Edits to a nanobody against Cas2

The target was the CRISPR-associated endoribonuclease Cas2 from Desulfurobacterium atlanticum.

Target sequence: MKFKFSKRINNYVVIYDILSDKRRGWISAANRRRTKVSRILMEYGVRTQKSVFEIEINTQKDFNRLIRSLQKIMTKDDKIYIYPIDSKSLKRVRKLGSMIEYDFFF

Starting nanobody, numbered sequentially along the chain: QVQLVETGGGLVQPGGSLKLSCAASGSISRFFLMGWYRQAPGKQRELVATMARDGDTYSEDSVKGRFTISRDNAKNTVYLQMNSLKPEDTAVYYCNAVRLDGILELYWGQGTQVTVSS

Folding the sequences together gives this model.
């Protein structure tokens, strides 16, 4: 066996950077991709910063579906980081600075 | 370093069959997803079918029941069996792999032409 059984992690922090390439011409195309990424992630959780989401996914099928949805949108220059985080560690997150209502961002 | 090489494209009559192969330069067990996209002239690239590392498969509605994705881990190869081909299936077919090791990374082959014409 490649590793011991562990509890399935259901919580993730997703961080993305959608790149505009001048030679590919379109800042608005990058903005459309950012909007599509955020809409997908909102199905599973909440935005905590401009390009950061905390999500919960309870089944492997739903996780596969998330990745399929993201790959359809991404270009080779886009970066999406998906950090598994157990719920205990998520509750221990320390936040510095003013809280911003991210409901105004797409 | 990842290389994906598609083979098996060609010219076929409507109703015919083709089997595409995508050979990876290393173990395919490292990929979260492998699969196939296609791009017809003048159209955007679209997803056709994928297989997850756990064996879960997905196919777009337009190919469900006609196309079957499979793999051979020992040969580091993913296959697309295409049956009951239609002229609208004409496209360049691209192998795609997704690595997910903290970062979601996409890898693409160079494509193989499939032409369905009477």
């Amino acid at each position: 066996m490649k590793f011991k059984f562990s509890k399935r992690i259901n919580n993730y922090v997703v961080i993305y950077d959608i790149l505009s390439d001048k030679r590919r011409g379109w800042i608005s195309a990058a903005n459309r991709r950012r909007t599509k990424v955020s809409r997908i992630l909102m199905e599973y959780g909440v935005r905590t910063q401009k390009s950061v989401f905390e999500i919960e996914i309870n089944t492997q099928k739903d996780f596969n579906r998330l990745i399929r949805s993201l790959q359809k949108i991404m270009t080779k220059d886009d970066k999406i980081y998906i950090y598994p985080i157990d719920s205990k560690s998520l509750k221990r997150v320390r936040k510095l600075g003013s809280m911003i209502e991210y409901d105004f961002f797409f | 370093q990842v290389q994906l090489v598609e083979t098996g494209g060609g010219l076929v009559q409507p109703g015919g069959s083709l089997k595409l192969s995508c050979a990876a330069s290393g173990s395919i067990s490292r990929f979260f997803l492998m699969g196939w996209y296609r791009q017809a002239p003048g159209k955007q690239r679209e997803l056709v079918a994928t297989m997850a590392r756990d064996g879960d498969t997905y196919s777009e509605d337009s190919v469900k029941g006609r196309f079957t994705i499979s793999r051979d881990n020992a040969k580091n190869t993913v296959y697309l069996q295409m049956n009951s081909l239609k002229p609208e299936d004409t496209a360049v077919y691209y192998c795609n792999a997704v690595r997910l090791d903290g970062i979601l990374e996409l890898y693409w082959g160079q494509g193989t032409q499939v032409t369905v014409s009477s």

All structures and binding effects were computational predictions, and none was measured experimentally.

1. The first variant had serine in place of Asp56 in CDR2 and isoleucine in place of Leu106 in CDR3. Predicted binding was much weaker than for the starting design, which was kept. Asp56 had formed a salt bridge with target Arg68 and a hydrogen bond with target Asn64, while Leu106 had rested against target Gln71 and Met74. The lost charge or the altered branching could have been responsible, but no reliable complex emerged to show which.

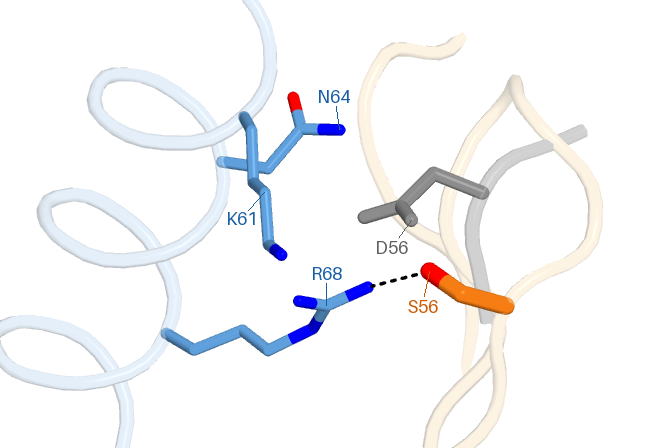
Serine in place of Asp56 near target Lys61, Asn64 and Arg68, with the old side chain gray, the new one orange and target residues blue. Here and below, any dashes link polar atoms that lie close in one sampled model; only those that persist from model to model count as bonds in the text.

2. With histidine in place of Tyr58 in CDR2, predicted binding was essentially unchanged, and the starting design stayed. Both rings lay against target Arg68, suggesting that a smaller flat side chain could serve equally well.

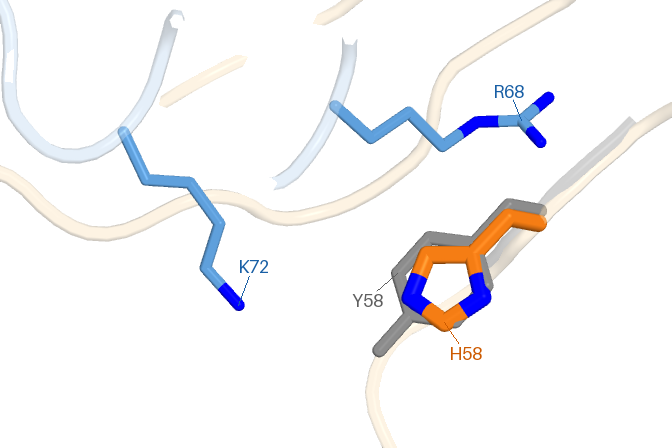
Histidine in place of Tyr58, with target Arg68 and Lys72.

3. Leucine in place of Asp54 in CDR2 was predicted to weaken binding greatly and was dropped. The aspartate had only grazed target Gln60 and Asn64, and the variant could not be placed with confidence. Such light contacts did not explain the loss, though a hydrophobic group may have suited this polar spot poorly.

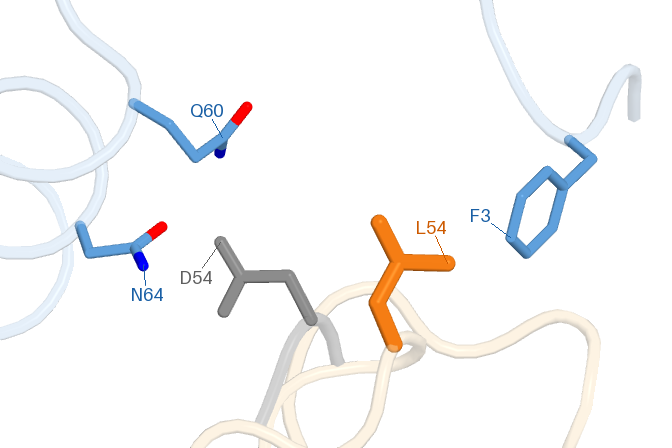
Leucine in place of Asp54, with target Phe3, Gln60 and Asn64.

4. This variant combined serine in place of Arg53 in CDR2 with leucine in place of Ile103 in CDR3. The modelled interaction got stronger, making it the best design so far. Neither residue at 53 touched the target consistently. Leu103 kept the isoleucine's contact with target Tyr81 and also reached Lys79 on the same strand. That wider packing may have helped, but the two edits were not separated.

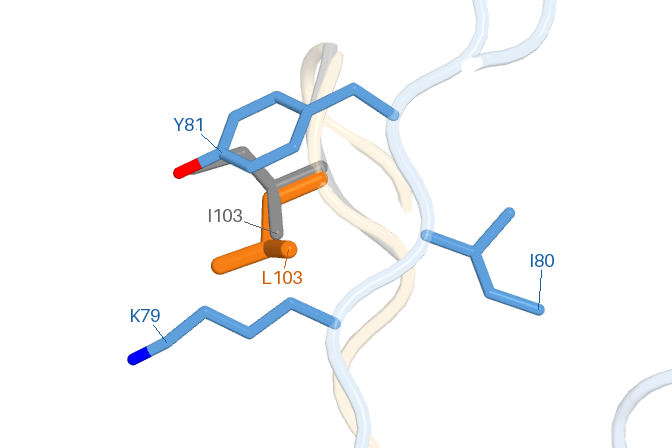
Leucine in place of Ile103, with target Lys79, Ile80 and Tyr81.

5. Leucine in place of Val98 and histidine in place of Leu100, both in CDR3, had a large negative predicted effect and were discarded. Val98 had touched target Gln71, and Leu100 had covered target Phe63 and Ile67. No dependable model of the complex resulted. A polar ring on that hydrophobic patch, or crowding at 98, could have been the cause.

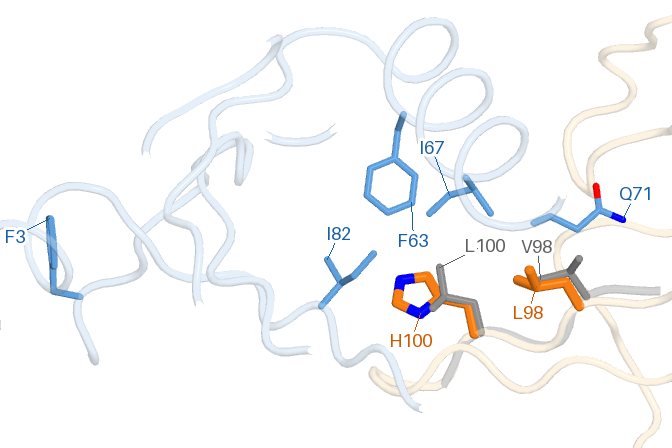
Histidine in place of Leu100 and leucine in place of Val98, with target Phe63, Ile67, Gln71 and Ile82.

6. Methionine in place of Leu33 in CDR1 was predicted to strengthen binding and was carried forward. Leucine had contacted Ile67 and Arg68 on the target helix, whereas methionine lay against Asn64 and Arg68. The binder's Asp56 gave up its bonds to Arg68 for a salt bridge with target Lys61, and the binder's Thr50 went from hydrogen bonding with Arg68 to packing against it. The flexible, unbranched chain may have let CDR2 settle more favorably.

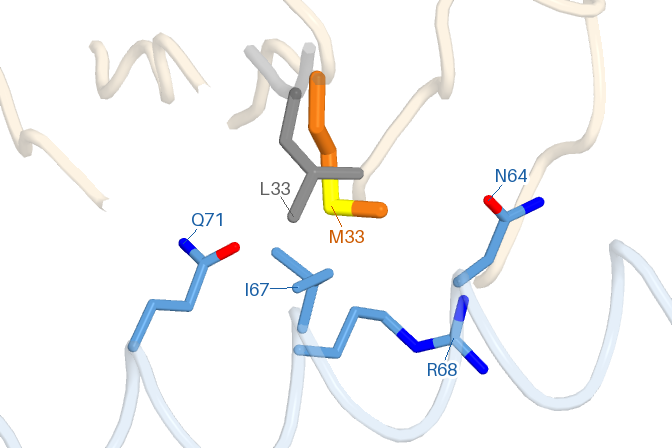
Methionine in place of Leu33, with target Asn64, Ile67, Arg68 and Gln71.

7. Lysine in place of Glu105 in CDR3 made no appreciable difference to predicted binding and was not retained. Neither side chain held a contact with the target, which probably explained why reversing the charge mattered so little.

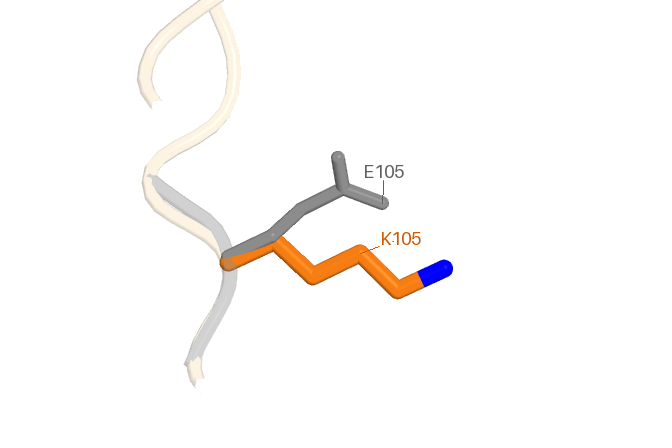
Lysine in place of Glu105, with no target residue close enough to be drawn.

8. The next variant had tryptophan in place of Arg30 in CDR1 and isoleucine in place of Leu103. The predicted effect was about neutral, so the best design so far stood. Arg30 had brushed target Lys2, and tryptophan found no lasting partner. Ile103 kept target Tyr81 but lost Lys79, while the binder's Asp54 gained contact with target Gln60. Unless these changes offset one another, the Lys79 contact was worth little.

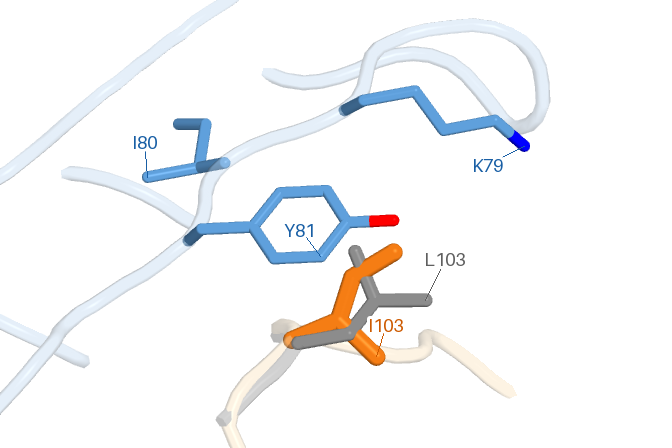
Isoleucine in place of Leu103, with target Lys79, Ile80 and Tyr81.

9. With glycine in place of Ala52 and asparagine in place of Asp56, both in CDR2, the modelled interaction got weaker, and neither edit was kept. Residue 52 remained barely in touch with target Asn64. Asn56 lost the aspartate's salt bridge to target Lys61 and its hydrogen bond to Asn64, and new packing elsewhere did not compensate. As in the first variant, removing this charge was a plausible cause, though glycine may also have loosened the loop.

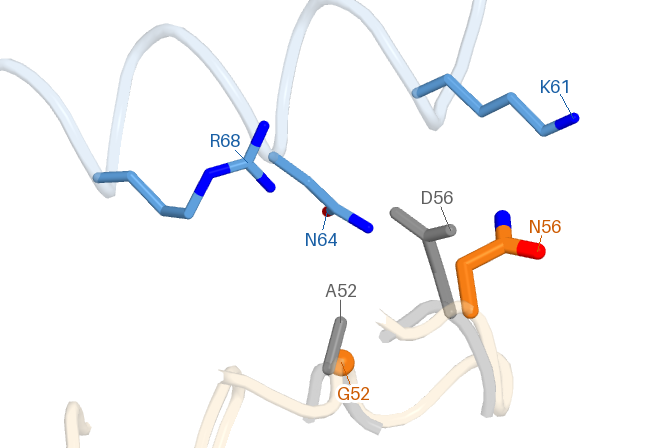
Asparagine in place of Asp56 and glycine in place of Ala52, with target Lys61, Asn64 and Arg68.

10. Arginine in place of Ser29 in CDR1 came with asparagine in place of Leu104 in CDR3. Predicted binding was far weaker, and the pair was set aside. Ser29 had scarcely reached target Lys2, but Leu104 had nestled among target Ile67, Leu70, Met74 and Ile80, its backbone hydrogen bonded to that of Ile80. The variant had no convincing bound position. The cost of burying a polar amide in this hydrophobic pocket was the likelier explanation.

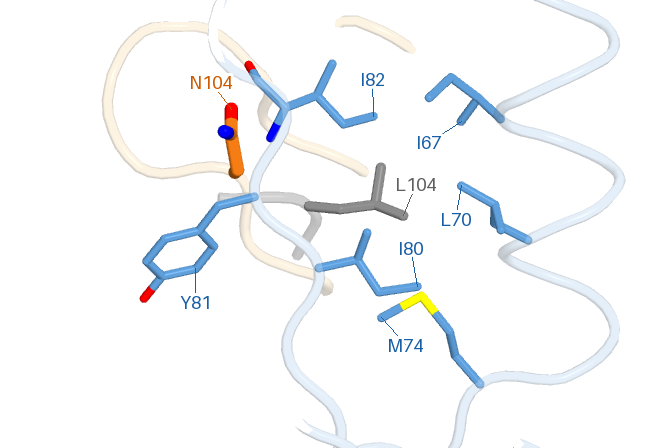
Asparagine in place of Leu104, with target Ile67, Leu70, Met74 and Ile80.

11. For alanine in place of Phe32 in CDR1 together with valine in place of Leu104, the predicted effect was negative, and both were dropped. Phe32 had covered target Phe63, Asn64 and Ile67, whereas alanine only skimmed target Phe3. Val104 kept the backbone bond and touched target Met74, Ile80 and Ile82, but no longer reached Ile67 or Leu70. The binder's Asp56 also lost its hydrogen bond to Asn64. Both smaller side chains probably left the helix less well covered.

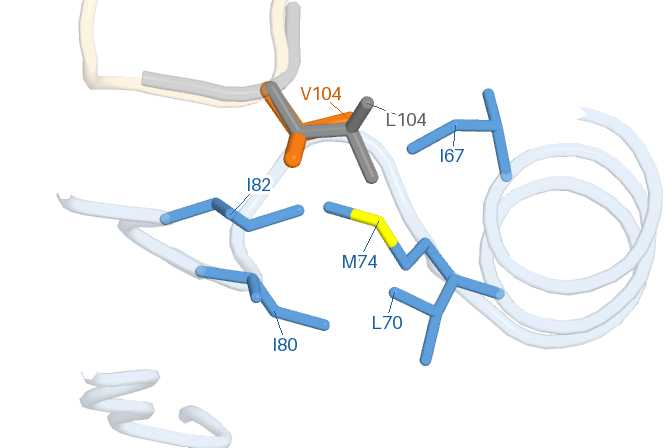
Valine in place of Leu104, with target Ile67, Leu70, Met74, Ile80 and Ile82.

12. Glutamine in place of Met33 was predicted to weaken binding sharply, so methionine stayed. It had packed against target Asn64 and Arg68, and with glutamine no trustworthy complex was obtained. Since the two side chains are similar in length, the position appeared to need nonpolar character as well as reach.

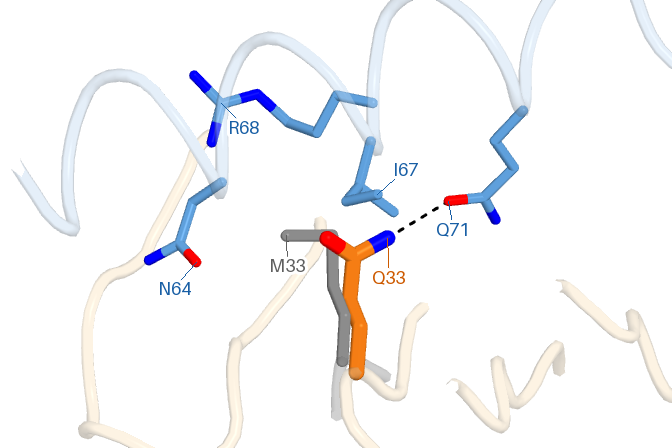
Glutamine in place of Met33, with target Asn64, Ile67, Arg68 and Gln71.

13. With asparagine in place of Asp101 and proline in place of Gly102, both in CDR3, predicted binding was stronger, and this became the best design so far. Asp101 had lightly touched the target's first three residues, while asparagine made no persistent contact. Pro102 preserved the backbone hydrogen bond with target Ile82 and added packing against target Tyr83. Its ring may also have stiffened the loop, although the gain could not be assigned to either edit alone.

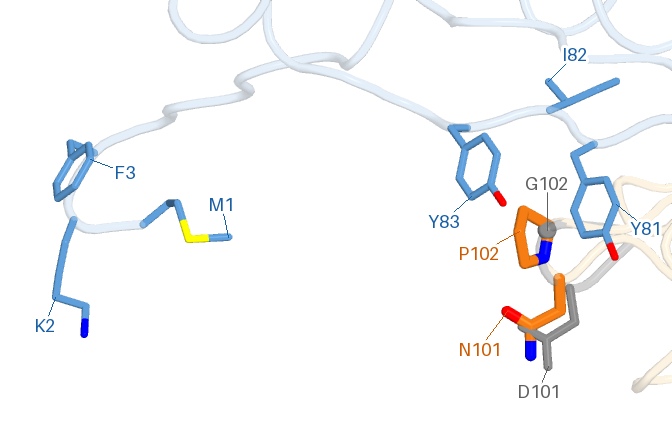
Proline in place of Gly102 and asparagine in place of Asp101, with target Met1, Lys2, Phe3, Ile82 and Tyr83.

14. Aspartate in place of Phe32 had a negative predicted effect and was not adopted. The ring's contacts with target Phe63, Asn64 and Ile67 vanished, and aspartate made no stable ones of its own. The binder gained a salt bridge from Asp56 to target Arg68 and a hydrogen bond from Asn96 to target Gln71, but these apparently could not replace the hydrophobic cover.

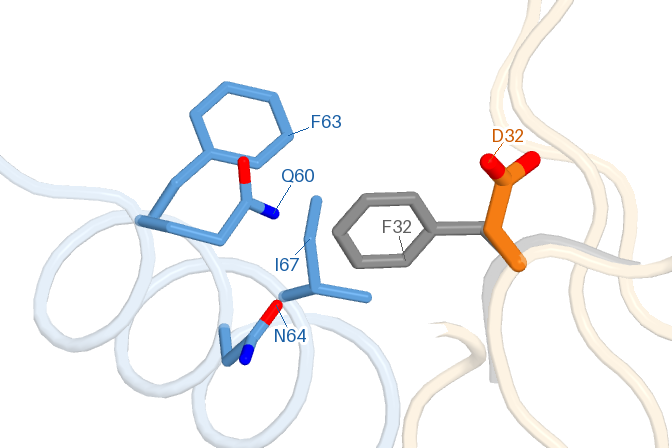
Aspartate in place of Phe32, with target Gln60, Phe63, Asn64 and Ile67.

15. This variant carried arginine in place of Thr50 and glutamate in place of Tyr58, both in CDR2. The modelled interaction got much weaker, and the edits were discarded. Both original residues had packed against target Arg68, and the variant's placement was uncertain. Although glutamate might have paired with Arg68, the pair removed a ring and introduced a bulky positive charge beside it, and either could have been costly.

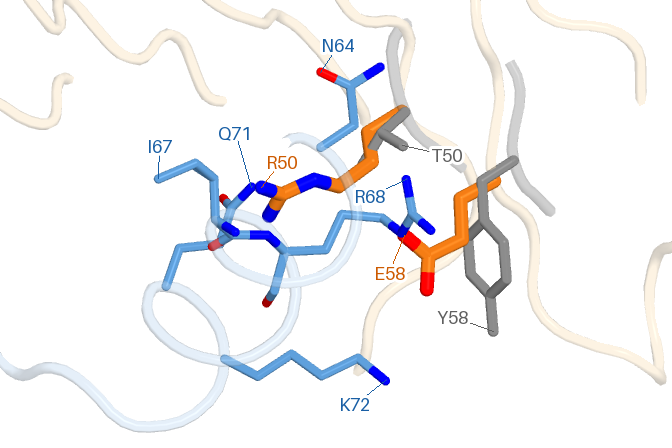
Arginine in place of Thr50 and glutamate in place of Tyr58, laid onto the earlier design's pose, with target Asn64, Arg68 and Lys72.

16. Tyrosine in place of Ala52 and lysine in place of Tyr58 had a strongly negative predicted effect, leaving the best design so far unchanged. Tyr52 touched target Asn64 as alanine had, but the binder's Met33 and Asp56 both lost their contacts with that residue, perhaps through crowding. Lys58 did not keep the packing against target Arg68, which may have repelled it.

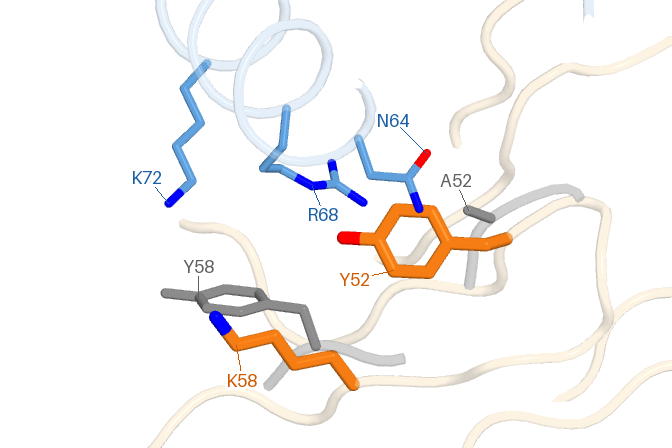
Tyrosine in place of Ala52 and lysine in place of Tyr58, with target Asn64, Arg68 and Lys72.

17. Isoleucine in place of Met33 with threonine in place of Ala52 was predicted to weaken binding and was not kept. Thr52 still met target Asn64, but Ile33 contacted target Ile67 and Gln71 instead of Asn64 and Arg68. The binder's Thr50 and Asp56 regained the bonds to Arg68 seen with Leu33. This suggested that a branched residue at 33 favored the earlier arrangement, though threonine may have contributed to the loss.

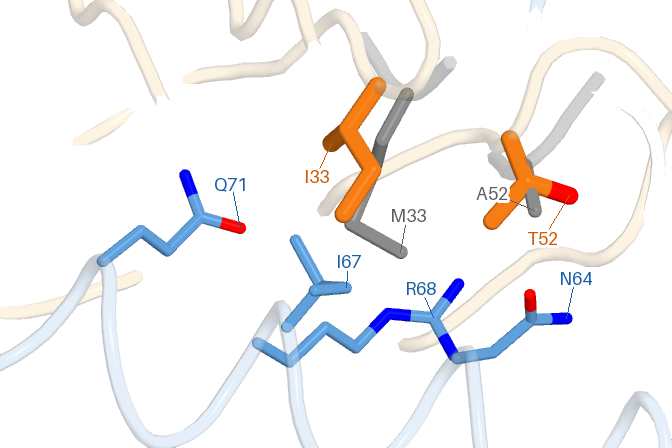
Isoleucine in place of Met33 and threonine in place of Ala52, with target Asn64, Ile67, Arg68 and Gln71.

The best design overall was variant 13, which carried Met33, Ser53, Asn101, Pro102 and Leu103. Its predicted binding was much stronger than that of the starting design, and its interface was modelled with confidence.

Final sequence: QVQLVETGGGLVQPGGSLKLSCAASGSISRFFMMGWYRQAPGKQRELVATMASDGDTYSEDSVKGRFTISRDNAKNTVYLQMNSLKPEDTAVYYCNAVRLNPLLELYWGQGTQVTVSS

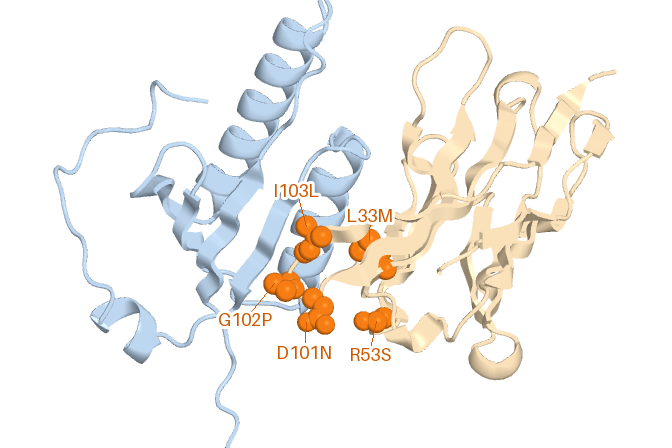
The whole final complex, with the target pale blue, the binder pale orange and the side chains that differ from the start as orange spheres.

The predictions favored a binder that covered the target's helix and adjacent strand with nonpolar side chains. Binder Phe32 and Leu100 lay over target Phe63, Leu104 filled the pocket of target Ile67, Leu70, Met74 and Ile80, and Leu106 rested on target Gln71 and Met74. Binder residues 102 and 104 made backbone hydrogen bonds to the strand, with proline at 102 and either leucine or isoleucine at 103 packing on its tyrosines. Methionine was the preferred residue at binder position 33.

Around this core, the models favored aspartates at binder positions 54 and 56 near target Asn64 and Lys61, alanine at 52, and threonine at 50 with a ring at 58 against target Arg68. The framework's Tyr37, Leu47 and Glu60 engaged target Gln71 and Lys72 but were never varied. The predictions argued against smaller or polar residues at the hydrophobic contacts, loss of either CDR2 aspartate, and positive charges beside Arg68, although several of these lessons rested on paired edits.